# Side-chain replacements in a nanobody designed against a cupin

Target, a cupin from the Terrabacteria group (possibly one domain of the protein): MIARLALERSPERSLRDAGLNPQRWSAGPHAVFAPHSHAHNKRLFVLRGRIRFNDEWLEAPDGIRIPAGFEHSAVAGDHGVECIEAFEERR

Starting binder, a 117-residue nanobody (VHH): QVQLQESGGGLVQPGGSLRLSCAASGSTSSIYMRGWYRQAPGKQRELVAAIFSSGTINYADSVKGRFTISRDNAKNTVYLQMNSLKPEDTAVYYCTAYDGSDGQLYWGQGTQVTVSS

Predicted complex (target, then binder):
């Protein structure tokens, strides 16, 4: 149950203003991310290019929240992708 | 930096149509997305429509089939054709542009759309 995130200023500031610790990464064209899940909620914004999470394409500056335990896979678009992401609070 | 200027807002009866325009000036070579947001009194801004540099178009569910976003690259202008307008479409409409070179979303000043008998 992936949710879309609103953006008012910038992806990085949105994550930092929420008190999170963002990390950037990039991937080349058609890179495949195998199905997996993670223990904490994750917020992610696309900074450049596009990437498909399960059945949903994202393009810069789209953002999503992936719930903890939610299985997802991804595929980078024809020109690769750059993303910024952060995991939400740990206990 | 990119500068955005909206036009085309106004008062219209339910069922009517309006066309909004958003001209961009300044540095536009790194713009990855142009879009329209709206904000009704007492509500949060919400995305209405976006057109990406790839040509992909997204619409909010509430406007699908009634609104059309388009662009004229020669004029650096994005349009929102709004048909079958309803009172709940009443809002200030803002155009936006996302500049990938600095990672910022830029906003116009807004144009009022009022749908009322």

The site comprised target residues Leu7 to Pro11, mostly loop, together with the strand residues Arg48 and Glu59 and the adjoining stretch from Ala60 to Asp62. The nanobody's CDR1 lay against Arg48, Ala60 and Pro61, and CDR2 gathered around Glu59. CDR3 reached from Ala60 and Pro61 to the Leu7–Pro11 segment, where its framework neighbour Trp107 hydrogen-bonded to the backbone of target Glu8.

All structures and binding effects described here were computed, and none was measured experimentally. Each mutant was made from and compared with the best design up to that point, called the template. Numbering is sequential along each chain and follows no antibody scheme.

(1) Met33Trp replaced a CDR1 methionine that rested on target Pro61. Predicted binding was far weaker. The mutant could not be placed reliably on the target, so its contacts were unknown, but the rigid indole may have been too large for a space that suited a flexible chain.

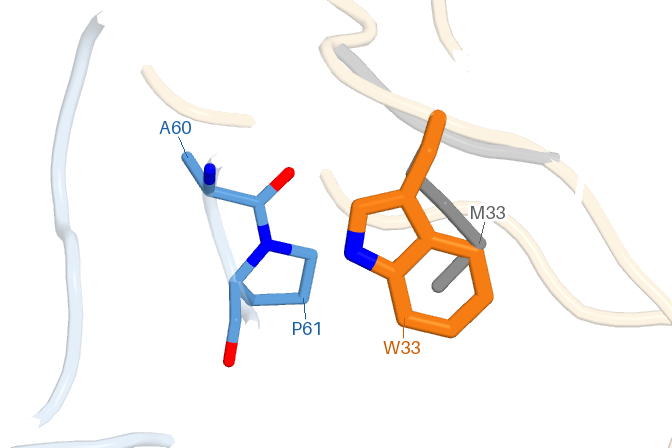
Met33Trp overlaid on the template's pose near target Ala60 and Pro61, with the old side chain gray, the new one orange and target residues blue. Each close-up shows one of several predicted models, with close polar atoms joined by dashes; the text follows the consensus of the predictions, so the two can differ.

(2) Tyr98Trp changed a CDR3 residue that lay against target Pro11, Ala60 and Pro61. The replacement was expected to reduce affinity greatly, and no dependable complex emerged. Aromatic rings stack well on prolines, but this space probably could not accept the wider ring system.

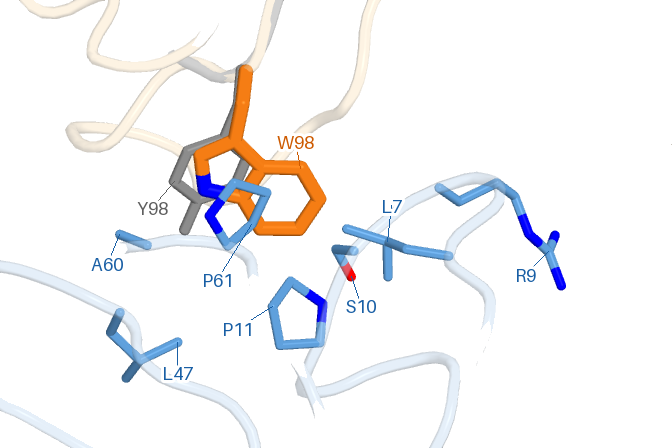
Tyr98Trp overlaid on the template's pose, with target Pro11, Leu47, Ala60 and Pro61.

(3) Phe52Asn, Thr56Val and Tyr98Arg were made together. In CDR2, Phe52 had touched target Glu59, Ala60 and Asp62, and Thr56 had hydrogen-bonded to Glu59; Tyr98 had met target Pro11, Ala60 and Pro61. Computed binding fell sharply, leaving the bound arrangement uncertain. Aromatic surface and a hydrogen-bonding hydroxyl were removed at once, so no single replacement could be blamed.

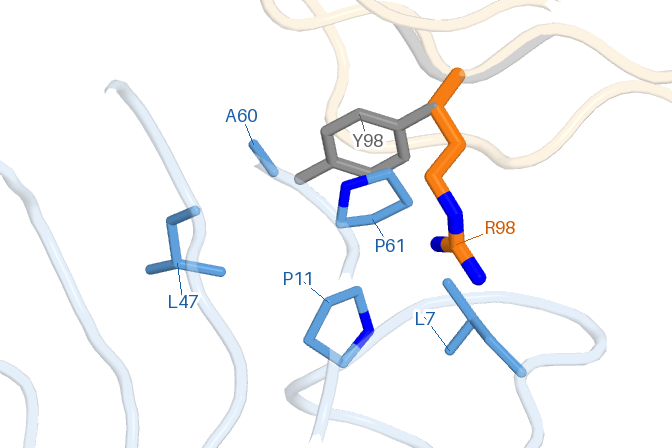
Tyr98Arg superposed on the template's pose beside target Pro11, Ala60 and Pro61.

(4) Tyr98Met put a flexible, nonpolar chain where the ring had contacted target Pro11, Ala60 and Pro61. This mutant was predicted to bind much more weakly. Its position on the target was unresolved, but the result suggested that hydrophobicity alone could not substitute for tyrosine's shape or hydroxyl.

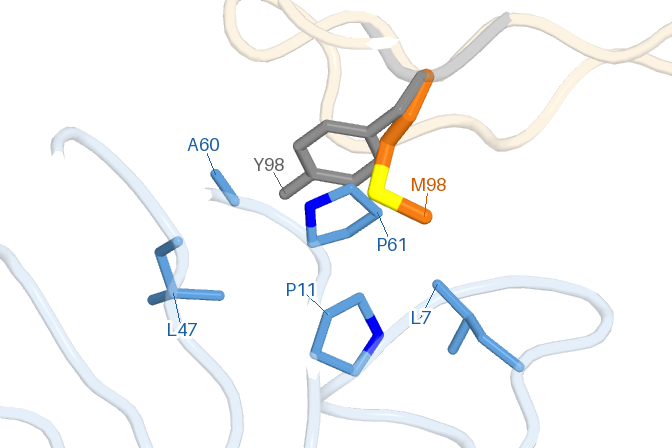
Tyr98Met laid onto the template's pose among target Leu7, Pro11, Leu47, Ala60 and Pro61.

(5) Phe52Trp enlarged the CDR2 ring lying against target Glu59, Ala60 and Asp62. A large loss of affinity was predicted. No contacts could be assigned with confidence, although excess bulk was a plausible cause.

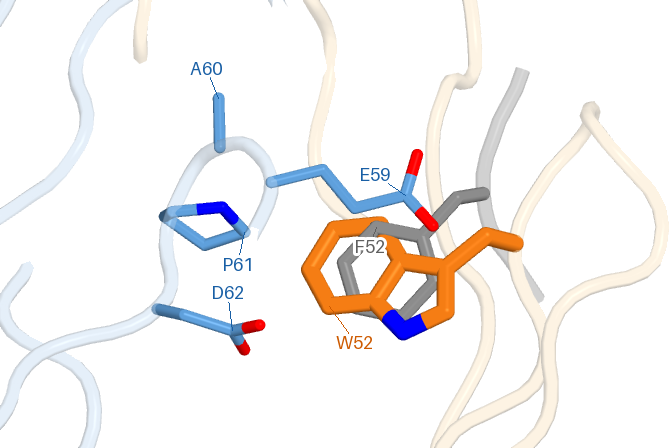
Phe52Trp beside target Glu59, Ala60, Pro61 and Asp62.

(6) Phe52Tyr added a hydroxyl to the same ring, next to target Glu59, Ala60 and Asp62. Predicted binding was stronger, and the mutant became the template. Tyr52 gave up the Ala60 contact, stayed against Glu59 and Asp62, and hydrogen-bonded to Asp62. The gain probably came from offering an acidic patch a donor with little added bulk.

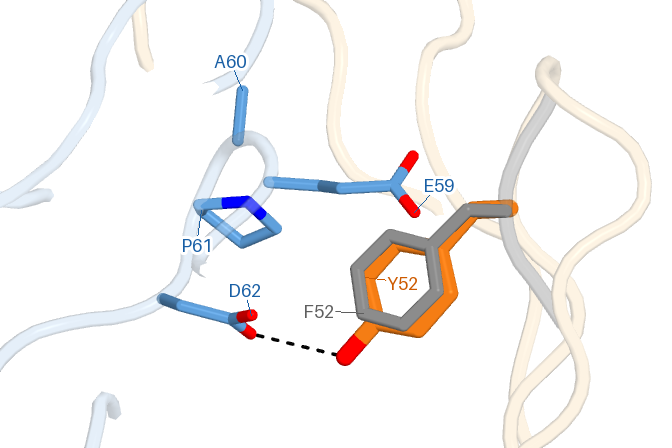
Phe52Tyr beside target Glu59, Ala60, Pro61 and Asp62.

(7) Ser54His replaced a CDR2 serine that hydrogen-bonded to target Glu59. Modelled affinity dropped steeply, and the complex was too uncertain to interpret. Histidine can also donate a hydrogen bond, but its ring may not have fitted where a small hydroxyl reached the carboxylate.

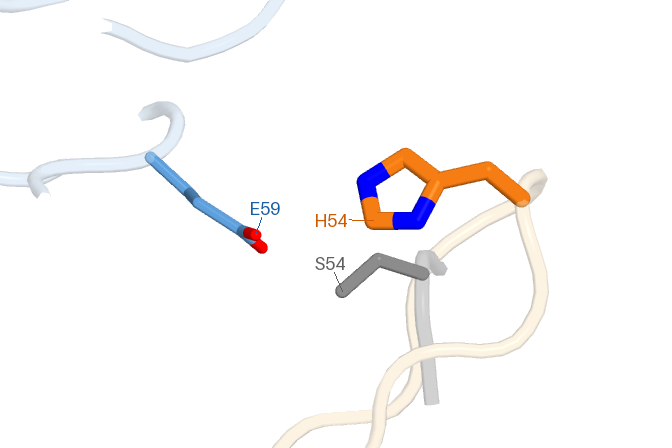
Ser54His with target Glu59.

(8) Leu105Trp altered a CDR3 residue that lay along target Leu7, Glu8 and Arg9 and shared a main-chain hydrogen bond with Arg9. It was expected to reduce affinity severely. No reliable binding mode was found; the larger side chain may have held the backbones apart.

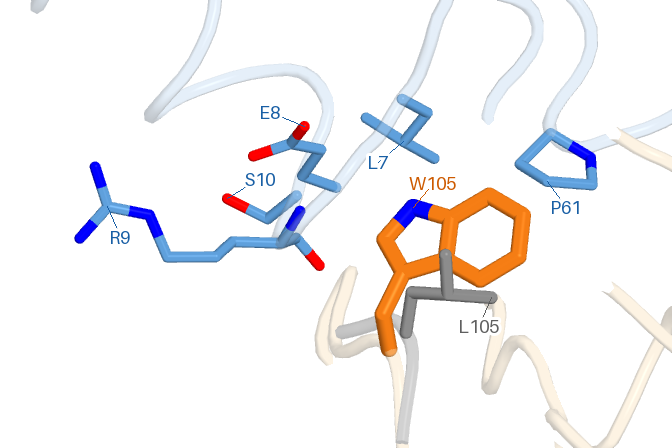
Leu105Trp overlaid on the template's pose along target Leu7 to Ser10 and Pro61.

(9) Tyr98Arg was tested alone, in a template where the tyrosine touched target Pro11 and Pro61. Predicted binding was much weaker, with no trustworthy placement of the nanobody. A flexible, charged chain presumably made a poor partner for the nonpolar proline rings.

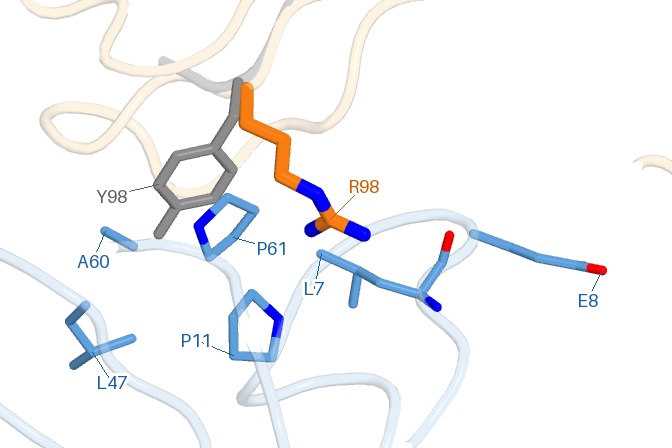
Tyr98Arg laid onto the template's pose near target Pro11, Leu47, Ala60 and Pro61.

(10) Gly100Glu added an acidic side chain at a CDR3 position that had no persistent target contact. The replacement was expected to enhance affinity and was carried forward. Glu100 lay against target Arg48, hydrogen-bonded to it through its own main chain, and also bonded to the backbone of target Gly49. Binder Tyr32 shifted from Arg48 to Gly49 and Glu59, hydrogen-bonding to the latter, while Tyr98 and Leu105 lost contact with target Pro11 and Glu8, respectively. New polar contacts near a positive residue probably outweighed those losses.

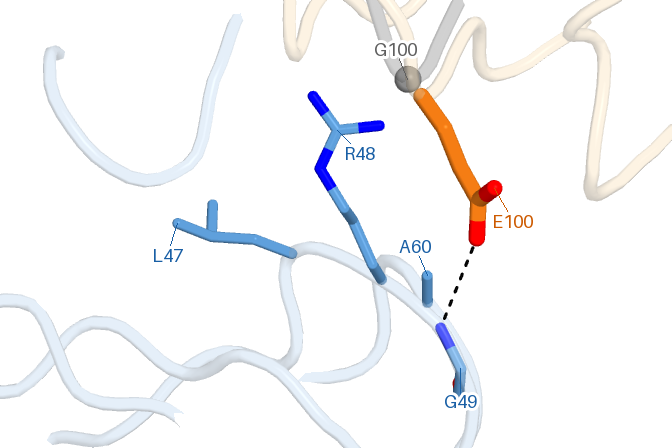
Gly100Glu with target Leu47, Arg48, Gly49 and Ala60.

(11) Met33Trp was repeated in the template carrying Tyr52 and Glu100, where the methionine still touched target Pro61. Computed affinity was again far lower, and the bound geometry was undefined. The intervening replacements had apparently made no room for tryptophan.

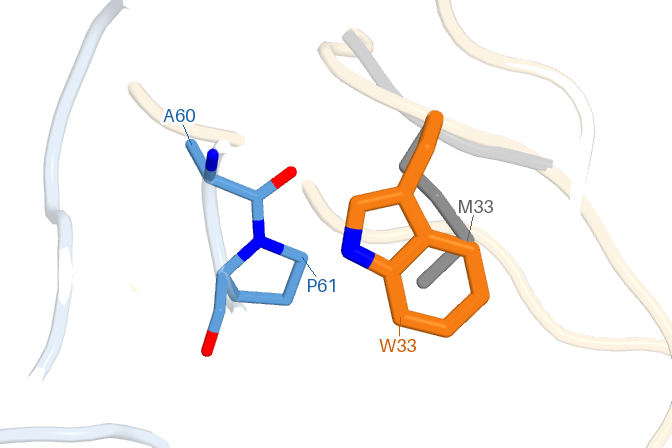
Met33Trp superposed on the template's pose at target Ala60 and Pro61.

(12) Tyr32Gln, Ser101Ile and Gln104Asp were combined. Tyr32 of CDR1 had contacted target Gly49, Glu59 and Ala60, with a hydrogen bond to Glu59. In CDR3, Ser101 had only grazed target Arg48, as Gln104 had Arg9 and Ser10. The mutant was predicted to bind more weakly. Gln32 touched Ala60 and bonded to its backbone, Ile101 found no lasting partner, and Asp104 brushed Ser10. Binder Glu100 lost its Arg48 packing and Gly49 bond, and Leu105 its main-chain bond to Arg9. Gains elsewhere, including a bond from binder Tyr37 to the backbone of target Leu7, apparently did not compensate, though the replacements' separate effects were unknown.

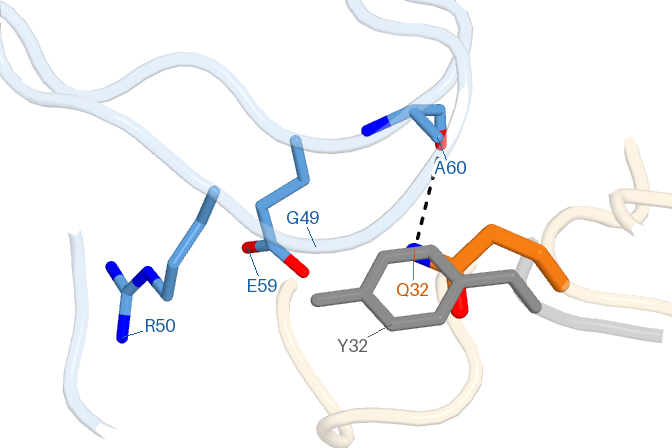
Tyr32Gln with target Gly49, Arg50, Glu59 and Ala60.

(13) Tyr32Ile alone exchanged the ring that touched target Gly49, Glu59 and Ala60 for a branched aliphatic chain. Predicted binding was far weaker. Ile32 retained only Ala60. Binder Tyr98 moved from target Ala60 toward Leu7 and Pro11, losing a hydrogen bond to the Leu47 backbone, and Glu100 no longer rested on target Arg48. Tyrosine's reach and its bond to Glu59 may therefore have helped to seat CDR3 as well.

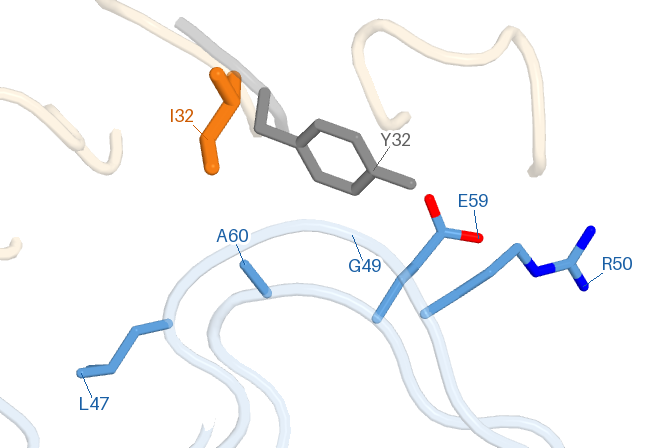
Tyr32Ile with target Leu47, Gly49, Arg50, Glu59 and Ala60.

(14) Tyr52Phe, Glu100Ala and Gly103Pro were introduced together. Tyr52 had bonded to target Asp62 and Glu100 to target Arg48 and Gly49, while Gly103 of CDR3 had skimmed target Arg9 to Pro11. The combination was expected to reduce affinity greatly. Pro103 met target Leu47, but Phe52 and Ala100 made only marginal contacts. Binder Tyr32 switched its hydrogen bond from target Glu59 to the Gly49 backbone, and binder Asn58 bonded to Glu59. Undoing both earlier gains probably contributed, although proline may also have constrained the loop.

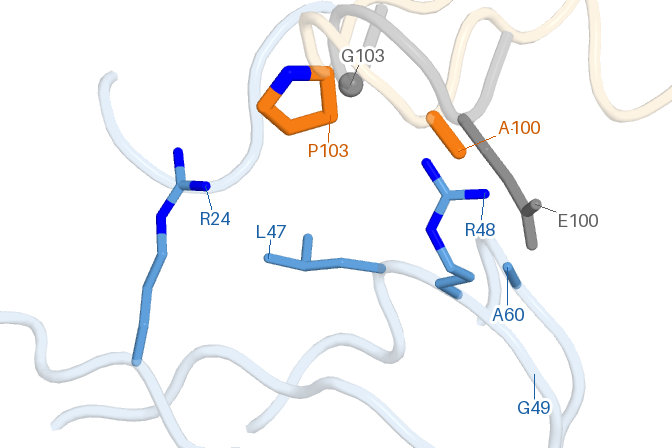
Glu100Ala and Gly103Pro with target Arg24, Leu47, Arg48, Gly49 and Ala60.

(15) Thr56Arg, Ser101Glu and Gly103Phe were introduced together. Thr56 had hydrogen-bonded to target Glu59, whereas Ser101 had scarcely reached target Arg48, and Gly103 the Arg9–Pro11 segment. Predicted binding was stronger, and all three entered the template. Arg56 formed a salt bridge with Glu59 and lay against target Arg50 despite their like charges. Glu101 formed a salt bridge with Arg48, and Phe103 settled on target Arg24, Leu47 and Arg48. Binder Tyr52 lost its contacts with target Asp62, and Tyr32 its contact with target Gly49. Charge pairing and added nonpolar burial were both plausible sources of the gain, but this mutant did not separate them.

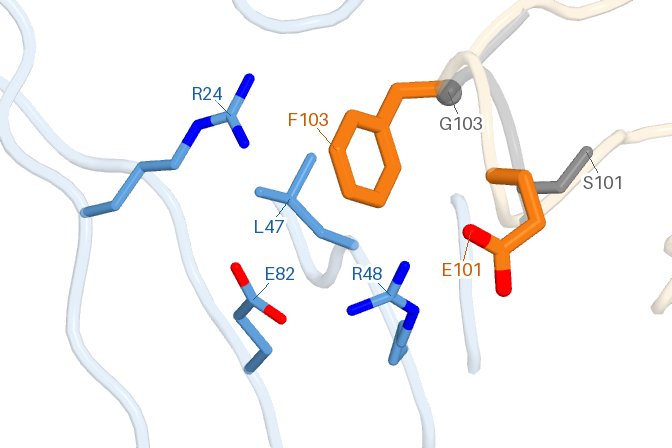
Gly103Phe and Ser101Glu with target Arg24, Leu47, Arg48 and Glu82.

(16) Tyr52Asn replaced a ring that now rested only on target Glu59. Modelled affinity decreased, even though Asn52 hydrogen-bonded to Glu59. Together with the earlier mutants, this suggested that the position needed the packing of a six-membered ring, for which a hydrogen bond was no substitute.

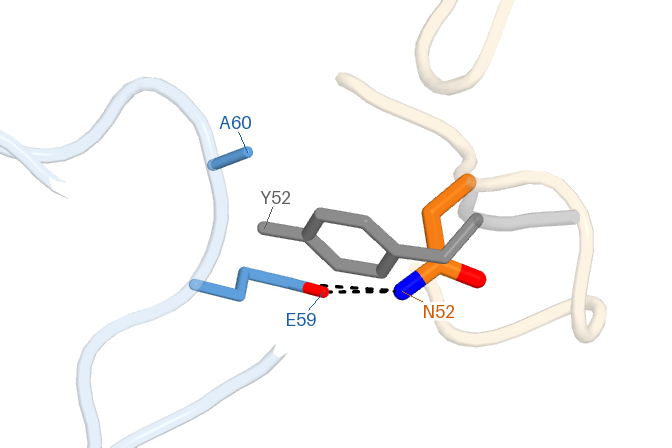
Tyr52Asn with target Glu59 and Ala60.

(17) Phe103Gly restored glycine where the ring had covered target Arg24, Leu47 and Arg48. The reversion was expected to reduce affinity. Gly103 made only glancing contact with target Arg9 to Pro11, although binder Glu100 gained packing and a salt bridge with Arg48. This isolated a contribution from Phe103, probably through burial of the leucine and the aliphatic parts of the arginines.

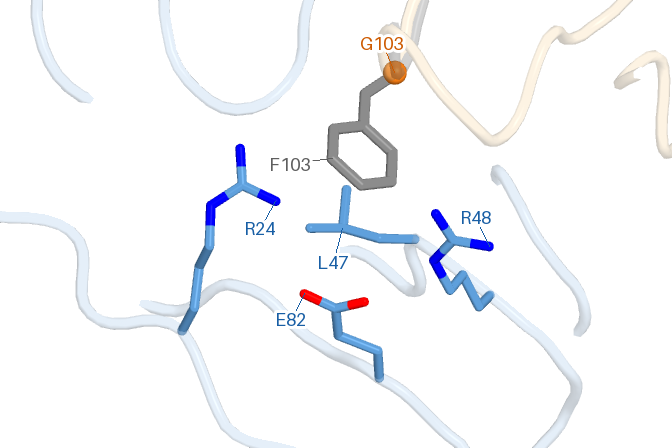
Phe103Gly with target Arg24, Leu47, Arg48 and Glu82.

(18) Glu100Asp shortened a residue whose main chain hydrogen-bonded to target Arg48. Predicted binding was essentially unchanged, and the template kept glutamate. Asp100 preserved the bond and also lay against Arg48, suggesting that the length of the acidic side chain mattered little.

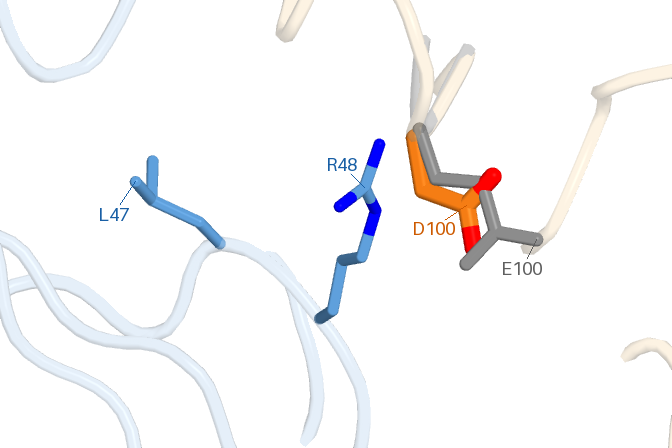
Glu100Asp with target Leu47 and Arg48.

The best design was mutant 15, which carried Phe52Tyr, Thr56Arg, Gly100Glu, Ser101Glu and Gly103Phe. Its predicted binding was far stronger than that of the starting nanobody, and its interface was modelled with confidence.

Final sequence: QVQLQESGGGLVQPGGSLRLSCAASGSTSSIYMRGWYRQAPGKQRELVAAIYSSGRINYADSVKGRFTISRDNAKNTVYLQMNSLKPEDTAVYYCTAYDEEDFQLYWGQGTQVTVSS

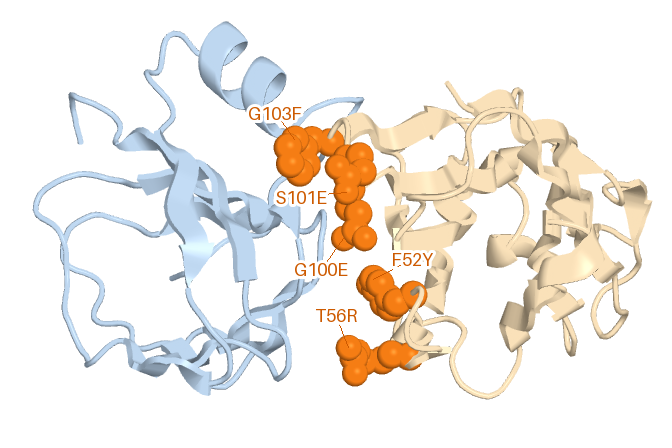
The final complex, with the target pale blue, the binder pale orange and the side chains that differ from the start shown as orange spheres.

Overall, the predictions favored a closely fitted core around target Ala60 and Pro61, supplied by binder Tyr32, Met33 and Tyr98. Both tyrosines combined packing with a hydrogen bond, Tyr32 to target Glu59 and Tyr98 to the backbone of target Leu47. Alongside them, binder Leu105 and Trp107 held the main chain of target Arg9 and Glu8, although Trp107 was never varied. Facing the acidic Glu59 region, the predictions favored tyrosine at binder position 52 and serine over histidine at 54. Near target Arg48, they favored either acidic residue at 100 and phenylalanine at 103. Binder Arg56 and Glu101 complemented the charges of Glu59 and Arg48, but neither was tested alone.

The predictions argued against tryptophan at binder positions 33, 52, 98 and 105, and against giving up the rings at 32, 52, 98 or 103. They favored preserving the size and shape of residues already packed in the core, and adding complementary charge or nonpolar surface at CDR3 positions that had made little contact.